The target is the recombination enhancement, RecA-dependent nuclease.

Target sequence: MNKNEKKHYEKLFKIGCIVCRNLGFGYSAPHIHHIRHGVGLSQRSHWSLSIPLCPNHHQHGGYGIALHSGQKTFEKKYGTESELLQQTLTILEGEL

Starting minibinder: QRDYEERERDLAALMSFDVSTAEGLREVERLARRLAVARVLRRHGLSSLEPYEVESRVWRSGRWLVLSFRFRPRESDSPDPEFTIYRRIPQ

Backbone model:
């Protein structure tokens, strides 16, 4: 992991879960979710194409809450990966 | 946990209104205002917003309906709490 990649993830960690933030729930410590749009099963997106999601919205919240438990349902409620990525990147630009 | 269930109920209520109509938009704004008030009171340990004026702004940004509420204290030295919700606009 290079210095720029590490700094990027540290900034995402300071933002907190983008879904919780959008809904006014405040800060929730996030995991880093790498965008899967347009990438094959064995491929990874560039490290900057990532969004912060709390454990519940990332993996553990169950169907209708966690991205990994039903991506279409998650995106209908909370926003697509691309929409959330754009918000995340905009926040990083405004904070810098 | 029960706090998380409350959050999901609030989201479901926010998403239940048709924001393509004036009535639906008004209902979403009314609900969001109640949520903003409750959360600001809880966050700041306040029992009432009587000493505050509430300014609301609602606009569309891409696929988001943005509902922003600013709580201005009547005394100018106090902090101005702000509460913003980004609600997705379904396709």
């Amino acid at each position: 992991m290079n210095k720029n990649e590490k700094k990027h993830y540290e900034k995402l960690f300071k933002i907190g879960c983008i879904v919780c933030r959008n809904l006014g729930f405040g800060y929730s410590a996030p995991h880093i979710h790498h965008i899967r749009h347009g990438v094959g099963l064995s491929q990874r997106s560039h490290w900057s194409l990532s969004i912060p999601l709390c454990p519940n919205h990332h993996q553990h919240g169950g169907y209708g809450i966690a991205l990994h438990s039903g991506q279409k349902t998650f995106e209908k409620k909370y926003g697509t990966e691309s929409e959330l990525l754009q918000q995340t990147l905009t926040i990083l630009e405004g904070e810098l | 946990q029960r706090d998380y269930e409350e959050r999901e109920r609030d989201l479901a209520a926010l998403m239940s209104f048709d924001v393509s109509t004036a009535e639906g938009l008004r209902e979403v704004e009314r609900l969001a205002r109640r949520l903003a008030v409750a959360r600001v009171l809880r966050r700041h340990g306040l029992s009432s917003l009587e000493p505050y004026e509430v300014e609301s702004r609602v606009w569309r940004s891409g696929r988001w309906l943005v509902l922003s509420f600013r709580f201005r204290p009547r005394e100018s030295d106090s902090p101005d709490p702000e509460f913003t919700i980004y609600r997705r606009i379904p396709q």

All structures and outcomes here are computed predictions, not measurements.

## Mutant 1: L11Y+Y86W

Binder L11, in helix 1, rests against target L23 and Y78, while Y86, in strand 3, pairs backbones with target N22. In the L11Y+Y86W variant, predicted recognition of the target is better, and it becomes the current lead.

Y11 keeps leucine's partners, adds packing against target K77 and hydrogen-bonds to its backbone. Binder E8 gains a hydrogen bond to target H57. W86 repeats the old contacts, so Y11 seems the likelier contributor, though neither swap is tested alone.

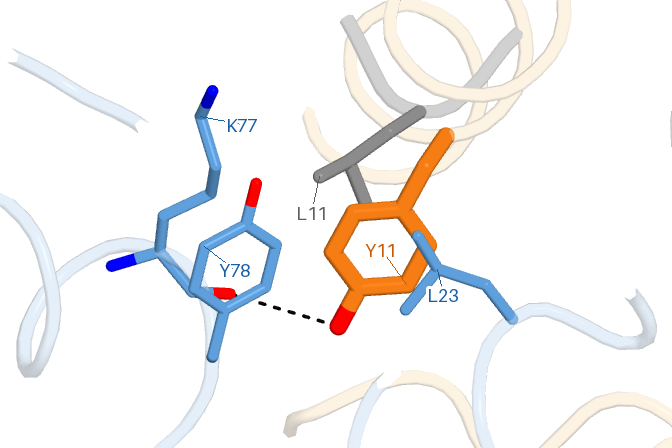
L11Y beside target L23, K77 and Y78, with the old side chain gray, the new one orange and target residues blue. Here and below, any dashes link polar atoms that lie close in one sampled model; the text counts only contacts that most of the models share.

## Mutant 2: R39E

Binder R39, in helix 2, lies against target F25. With R39E, the binder is predicted to bind far less avidly. No reliable complex emerges, but glutamate may be too short, or unsuitably charged, to replace arginine beside the aromatic ring.

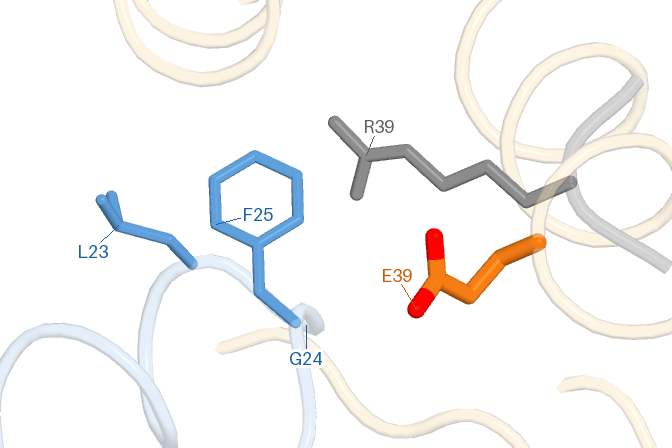
R39E near target L23, G24 and F25.

## Mutant 3: E8R+F83Y

Binder E8, in helix 1, hydrogen-bonds to target H57 and Y78 and forms a salt bridge with K77. Binder F83, in strand 3, covers target G24. The modelled effect of E8R+F83Y on binding, judged against the current lead, is a large reduction.

The binder's placement becomes uncertain. Reversing a charge beside a lysine is a plausible cause, although the added hydroxyl at 83 may also matter.

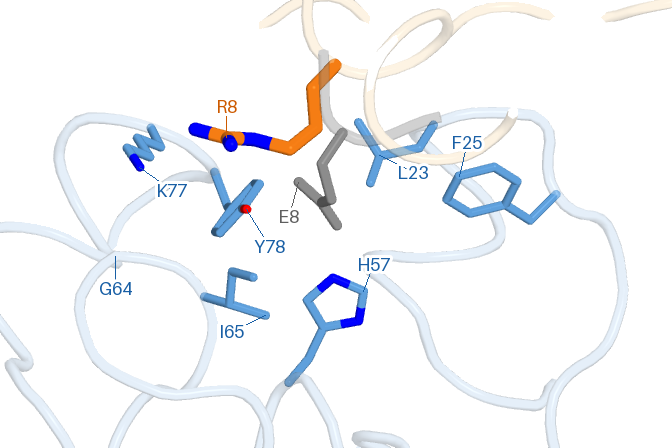
E8R among target residues including H57, K77 and Y78.

## Mutant 4: R7Q+E8M+T84N

In binder helix 1, R7 leans on target F25, and E8 bonds to target H57, K77 and Y78. Binder T84, in strand 3, grazes target R21 and G24. R7Q+E8M+T84N is flagged in prediction as probably far looser than the current lead.

There is no dependable structure to inspect. Methionine cannot reproduce glutamate's polar bonds, which may explain part of this combined loss.

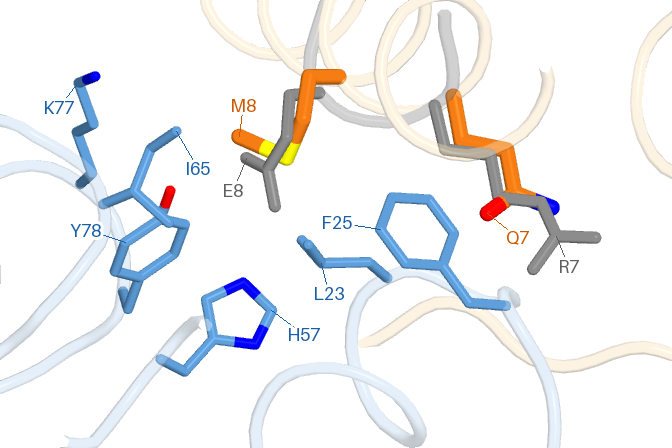
E8M and R7Q near target F25, H57, K77 and Y78.

## Mutant 5: R7V+M15Y+R43T

Binder R7 contacts target F25, while binder M15 (helix 1) and R43 (helix 2) only brush target K77 and G24, respectively. After R7V+M15Y+R43T, the binder is expected to hold on more loosely than the current lead does.

V7 reaches target L23 as well as F25, and binder Y4 also meets that ring. Y15 stays marginal and T43 makes no lasting contact. Binder Y11 loses its hold on target K77 and Y78, perhaps because the bulky Y15, a helical turn away, disturbs it.

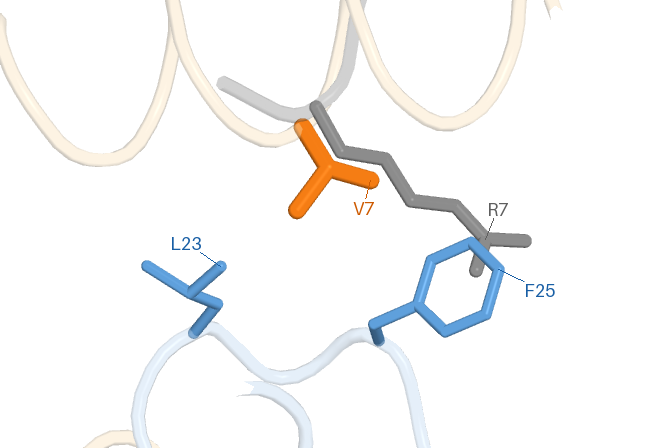
R7V beside target L23 and F25.

## Mutant 6: R88L

Binder R88, in strand 3, lies across target Y78 and G79 and forms a salt bridge with E83. R88L makes predicted binding much weaker. No binding mode is well supported, which suggests that a hydrocarbon side chain cannot replace a polar partner for target E83.

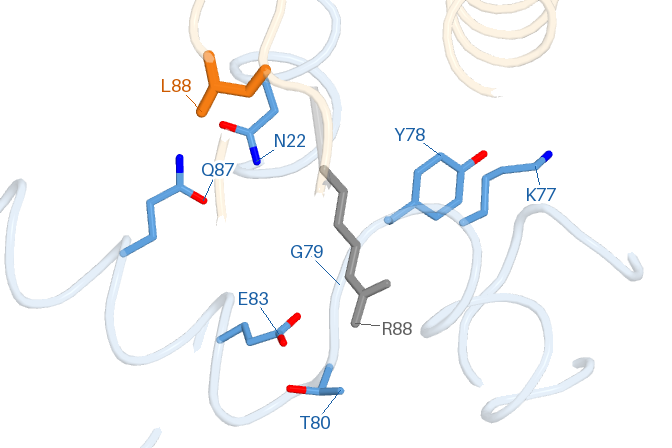
R88L, laid onto the earlier design's pose, near target Y78, G79 and E83.

## Mutant 7: Y4F+W64F+R88H

Binder Y4, in helix 1, touches target N56 and I65. Binder W64, in strand 2, sits against target E83, L84 and Q87, and binder R88 pairs with that same glutamate. In the Y4F+W64F+R88H variant, computed recognition is far poorer.

The complex is too uncertain to show why. Shrinking two side chains around target E83 at once may leave that patch poorly covered.

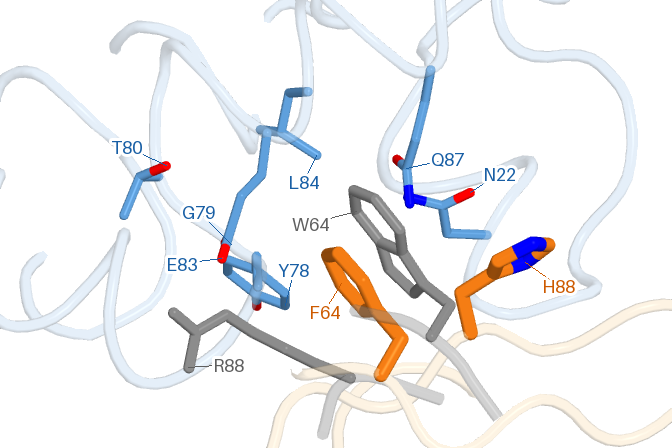
W64F and R88H near target Y78, G79, E83 and L84.

## Mutant 8: M15Q

Binder M15 makes only glancing contact with target K77. With M15Q, the prediction is that the binder may well bind less avidly.

Q15 hydrogen-bonds to the backbone of target K77, while binder Y11 loses its own bond there. Binder R39 gains one to the backbone of target F25. Glutamine seems to compete with Y11, so a new hydrogen bond need not be a net gain.

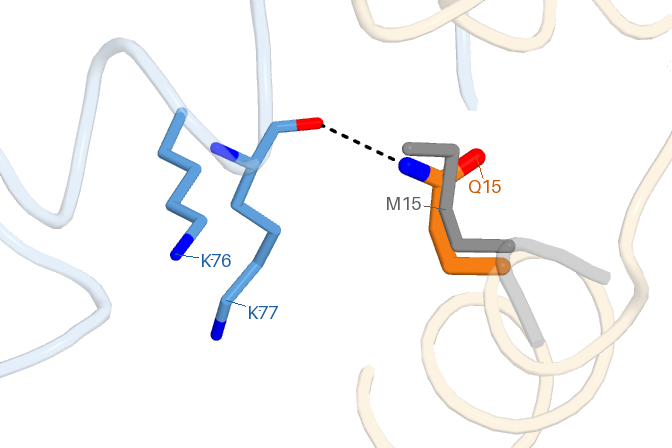
M15Q beside target K76 and K77.

## Mutant 9: I85Y

Binder I85, in strand 3, skims target N22, L23 and G24. Judged against the current lead, the computed effect of I85Y is a reduction in binding.

Y85 presses on target G24 and bonds to its backbone, and the binder shifts. Binder R87 picks up target L23, and the backbone pairing with target N22 passes from W86 to R88. Binder W64 and F83 lose their packing against target L84 and G24, respectively. Accommodating the larger ring apparently costs more than it returns.

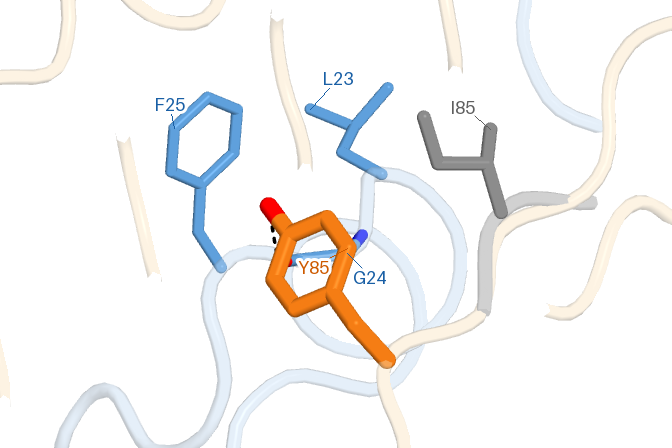
I85Y near target L23, G24 and F25, with the old binder laid onto the new pose.

## Mutant 10: R7I

Binder R7 lies alongside target F25. R7I is flagged in prediction as probably much tighter than the current lead, which it replaces.

I7 nestles against both target L23 and F25, a hydrophobic pair that likely suits a nonpolar side chain better than a charged one. Valine reaches the same pair in mutant 5, suggesting that its companion swaps cause the loss there.

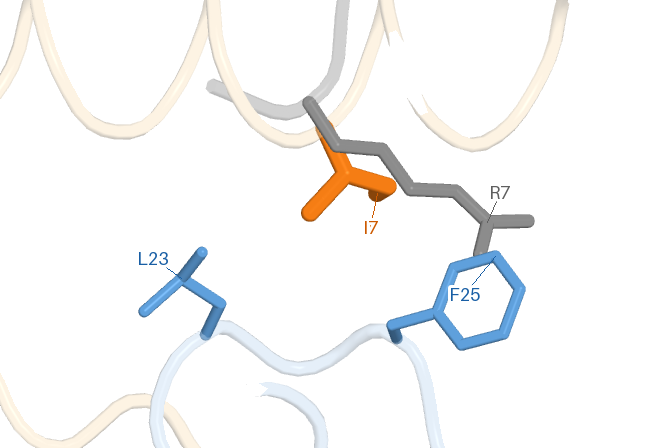
R7I beside target L23 and F25.

## Mutant 11: W64H+W86E

Binder W64 rests on target E83 and L84, while W86 pairs backbones with target N22 and touches Q87. After W64H+W86E, the modelled binder holds on far more loosely than the current lead does.

No trustworthy arrangement is found. Both swaps give up broad nonpolar surface, which may be the problem, but their shares cannot be separated.

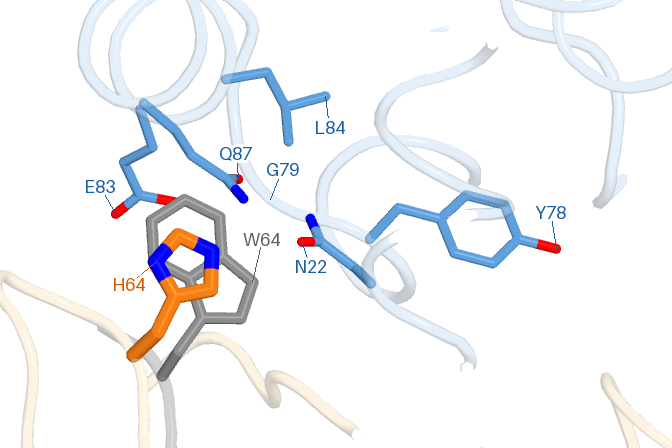
W64H near target Y78, E83, L84 and Q87.

## Mutant 12: Y4R+E8F+W86Y

Binder Y4 now only brushes target C20, F25 and N56. Binder E8 hydrogen-bonds to target H57 and Y78, and binder W86 pairs with target N22. Y4R+E8F+W86Y makes computed binding much weaker.

The docking is unresolved. Since the starting design accommodates Y86, suspicion falls more on the lost E8 bonds or the new charge at position 4.

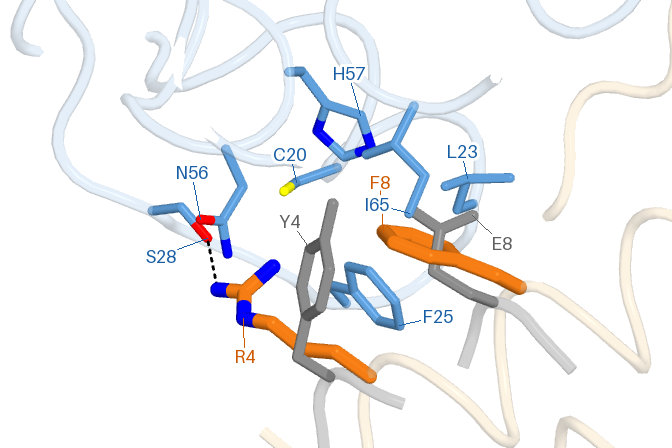
E8F and Y4R near target C20, F25, N56 and H57.

## Mutant 13: R39Y+W86R

Binder R39 hydrogen-bonds to the backbone of target G24, and W86 lies against target N22 and Q87. In the R39Y+W86R variant, predicted recognition is poorer.

Y39 finds no stable partner. R86 keeps the backbone pairing but brings a positive charge close to target R21. That repulsion and the lost bond at 39 could each contribute, outweighing new packing between binder I85 and target L23.

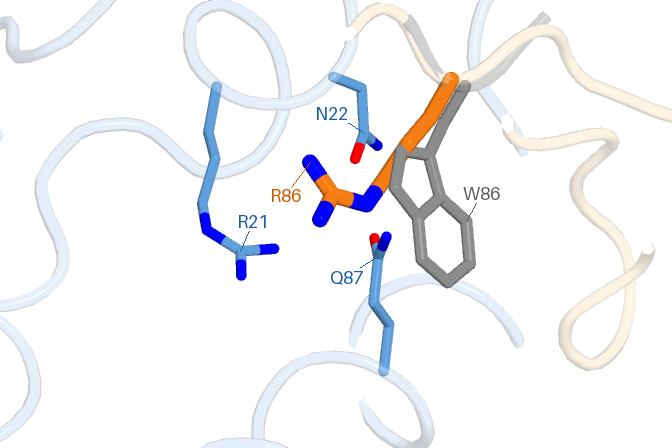
W86R beside target R21, N22 and Q87.

## Mutant 14: I7M+E8M+Y11L

Along binder helix 1, I7 covers target L23 and F25, E8 bonds to target H57 and Y78, and Y11 engages target L23, K77 and Y78. With I7M+E8M+Y11L, the binder is expected to bind far less avidly.

New contacts cannot be assigned reliably. Positions 8 and 11 both lose their hydrogen-bonding groups, which probably help to orient the helix.

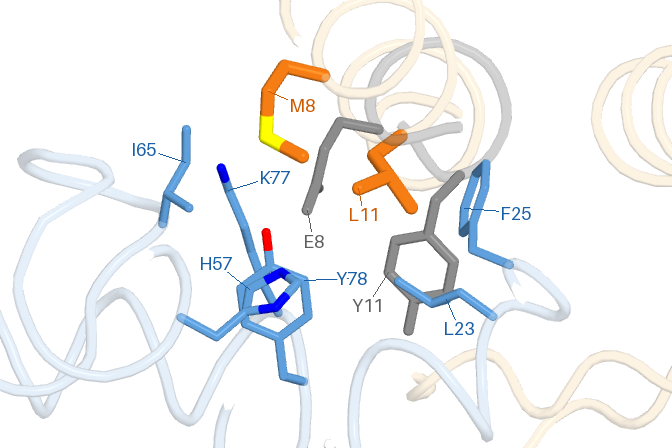
Y11L and E8M near target L23, H57, K77 and Y78.

## Mutant 15: Y4F+I7A+R88H

Binder Y4 grazes target C20, F25 and N56, and I7 covers target L23 and F25. Binder R88 touches target K77 and G79, bonds to the K76 backbone and forms a salt bridge with E83. The predicted effect of Y4F+I7A+R88H on binding is an improvement over the current lead, and all three swaps are kept.

F4 settles against target C20, F25, N56 and H57, while A7 retains only F25. H88 hydrogen-bonds to target E83 and the backbones of E75 and K76, and lies along K76 through G79. Binder E8 and P90 gain packing against target L23 and K76, respectively.

A smaller residue at 7 may let F4 seat more closely. Y4F and R88H also appear in mutant 7, so the loss there may reflect W64F or the arginine still at position 7.

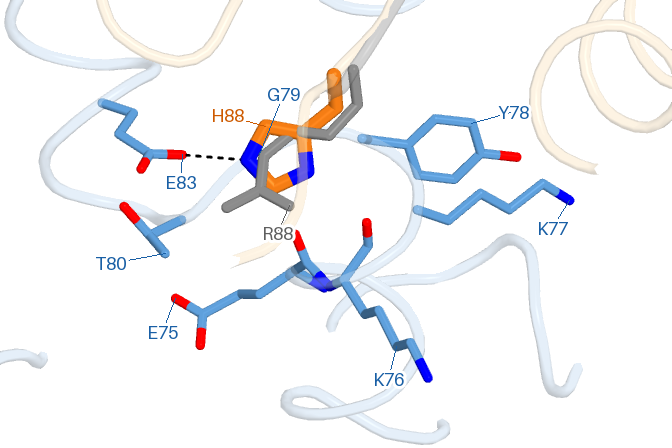
R88H beside target E75 through T80 and E83.

## Mutant 16: H88M

Binder H88 fits along target K76 through G79 and hydrogen-bonds to E75, K76 and E83. H88M is flagged in prediction as probably far looser than the current lead.

The binder finds no convincing placement. As with leucine in mutant 6, a nonpolar side chain seems unable to satisfy this site's backbone groups and carboxylate.

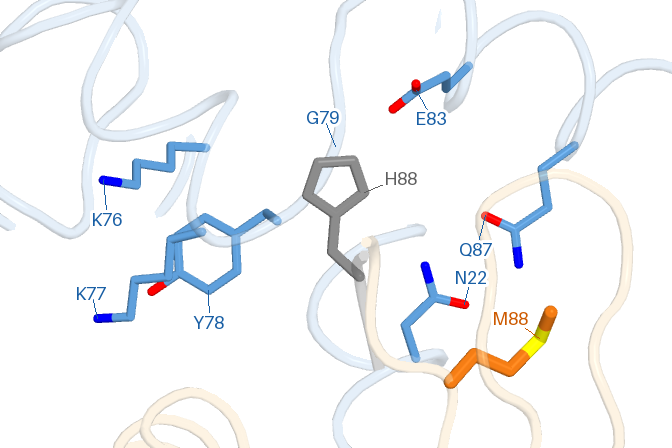
H88M, laid onto the earlier design's pose, near target K76 through G79 and E83.

## What the predictions favor

The best design is mutant 15, which carries Y4F+R7A+L11Y+Y86W+R88H relative to the start. It is predicted to bind far better than the starting design, with a confidently modelled interface.

Final sequence: QRDFEEAERDYAALMSFDVSTAEGLREVERLARRLAVARVLRRHGLSSLEPYEVESRVWRSGRWLVLSFRFRPRESDSPDPEFTIWRHIPQ

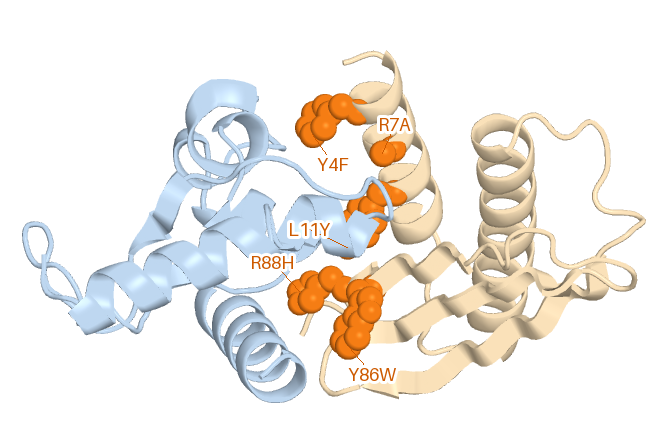
The final complex, with the target pale blue, the binder pale orange and side chains that differ from the start as orange spheres.

On binder helix 1, the predictions favor nonpolar residues facing target F25: phenylalanine at 4, and isoleucine or alanine at 7. R7I is the only gain isolated to one swap, and alanine is supported only alongside F4 and H88. Nearby, they favor E8 for target H57, K77 and Y78, and Y11 for packing combined with a bond to the target K77 backbone. Every mutant lacking E8 fares much worse, though each also carries other swaps.

Elsewhere on the binder, they favor arginine at 39 by target G24 and F25, tryptophan at 64 over target E83 and L84, and an aromatic residue at 86, whose backbone pairs with target N22. The evidence for 64 and 86 comes only from combined swaps. Position 88 appears to need a hydrogen-bond donor, histidine or arginine, for target E83 and the nearby backbone.

The predictions argue against a nonpolar residue at 88, an acidic one at 39, a bulky ring at 85 that shifts the strand pairing, a residue at 15 that competes with Y11, and possibly a positive charge at 86 next to target R21.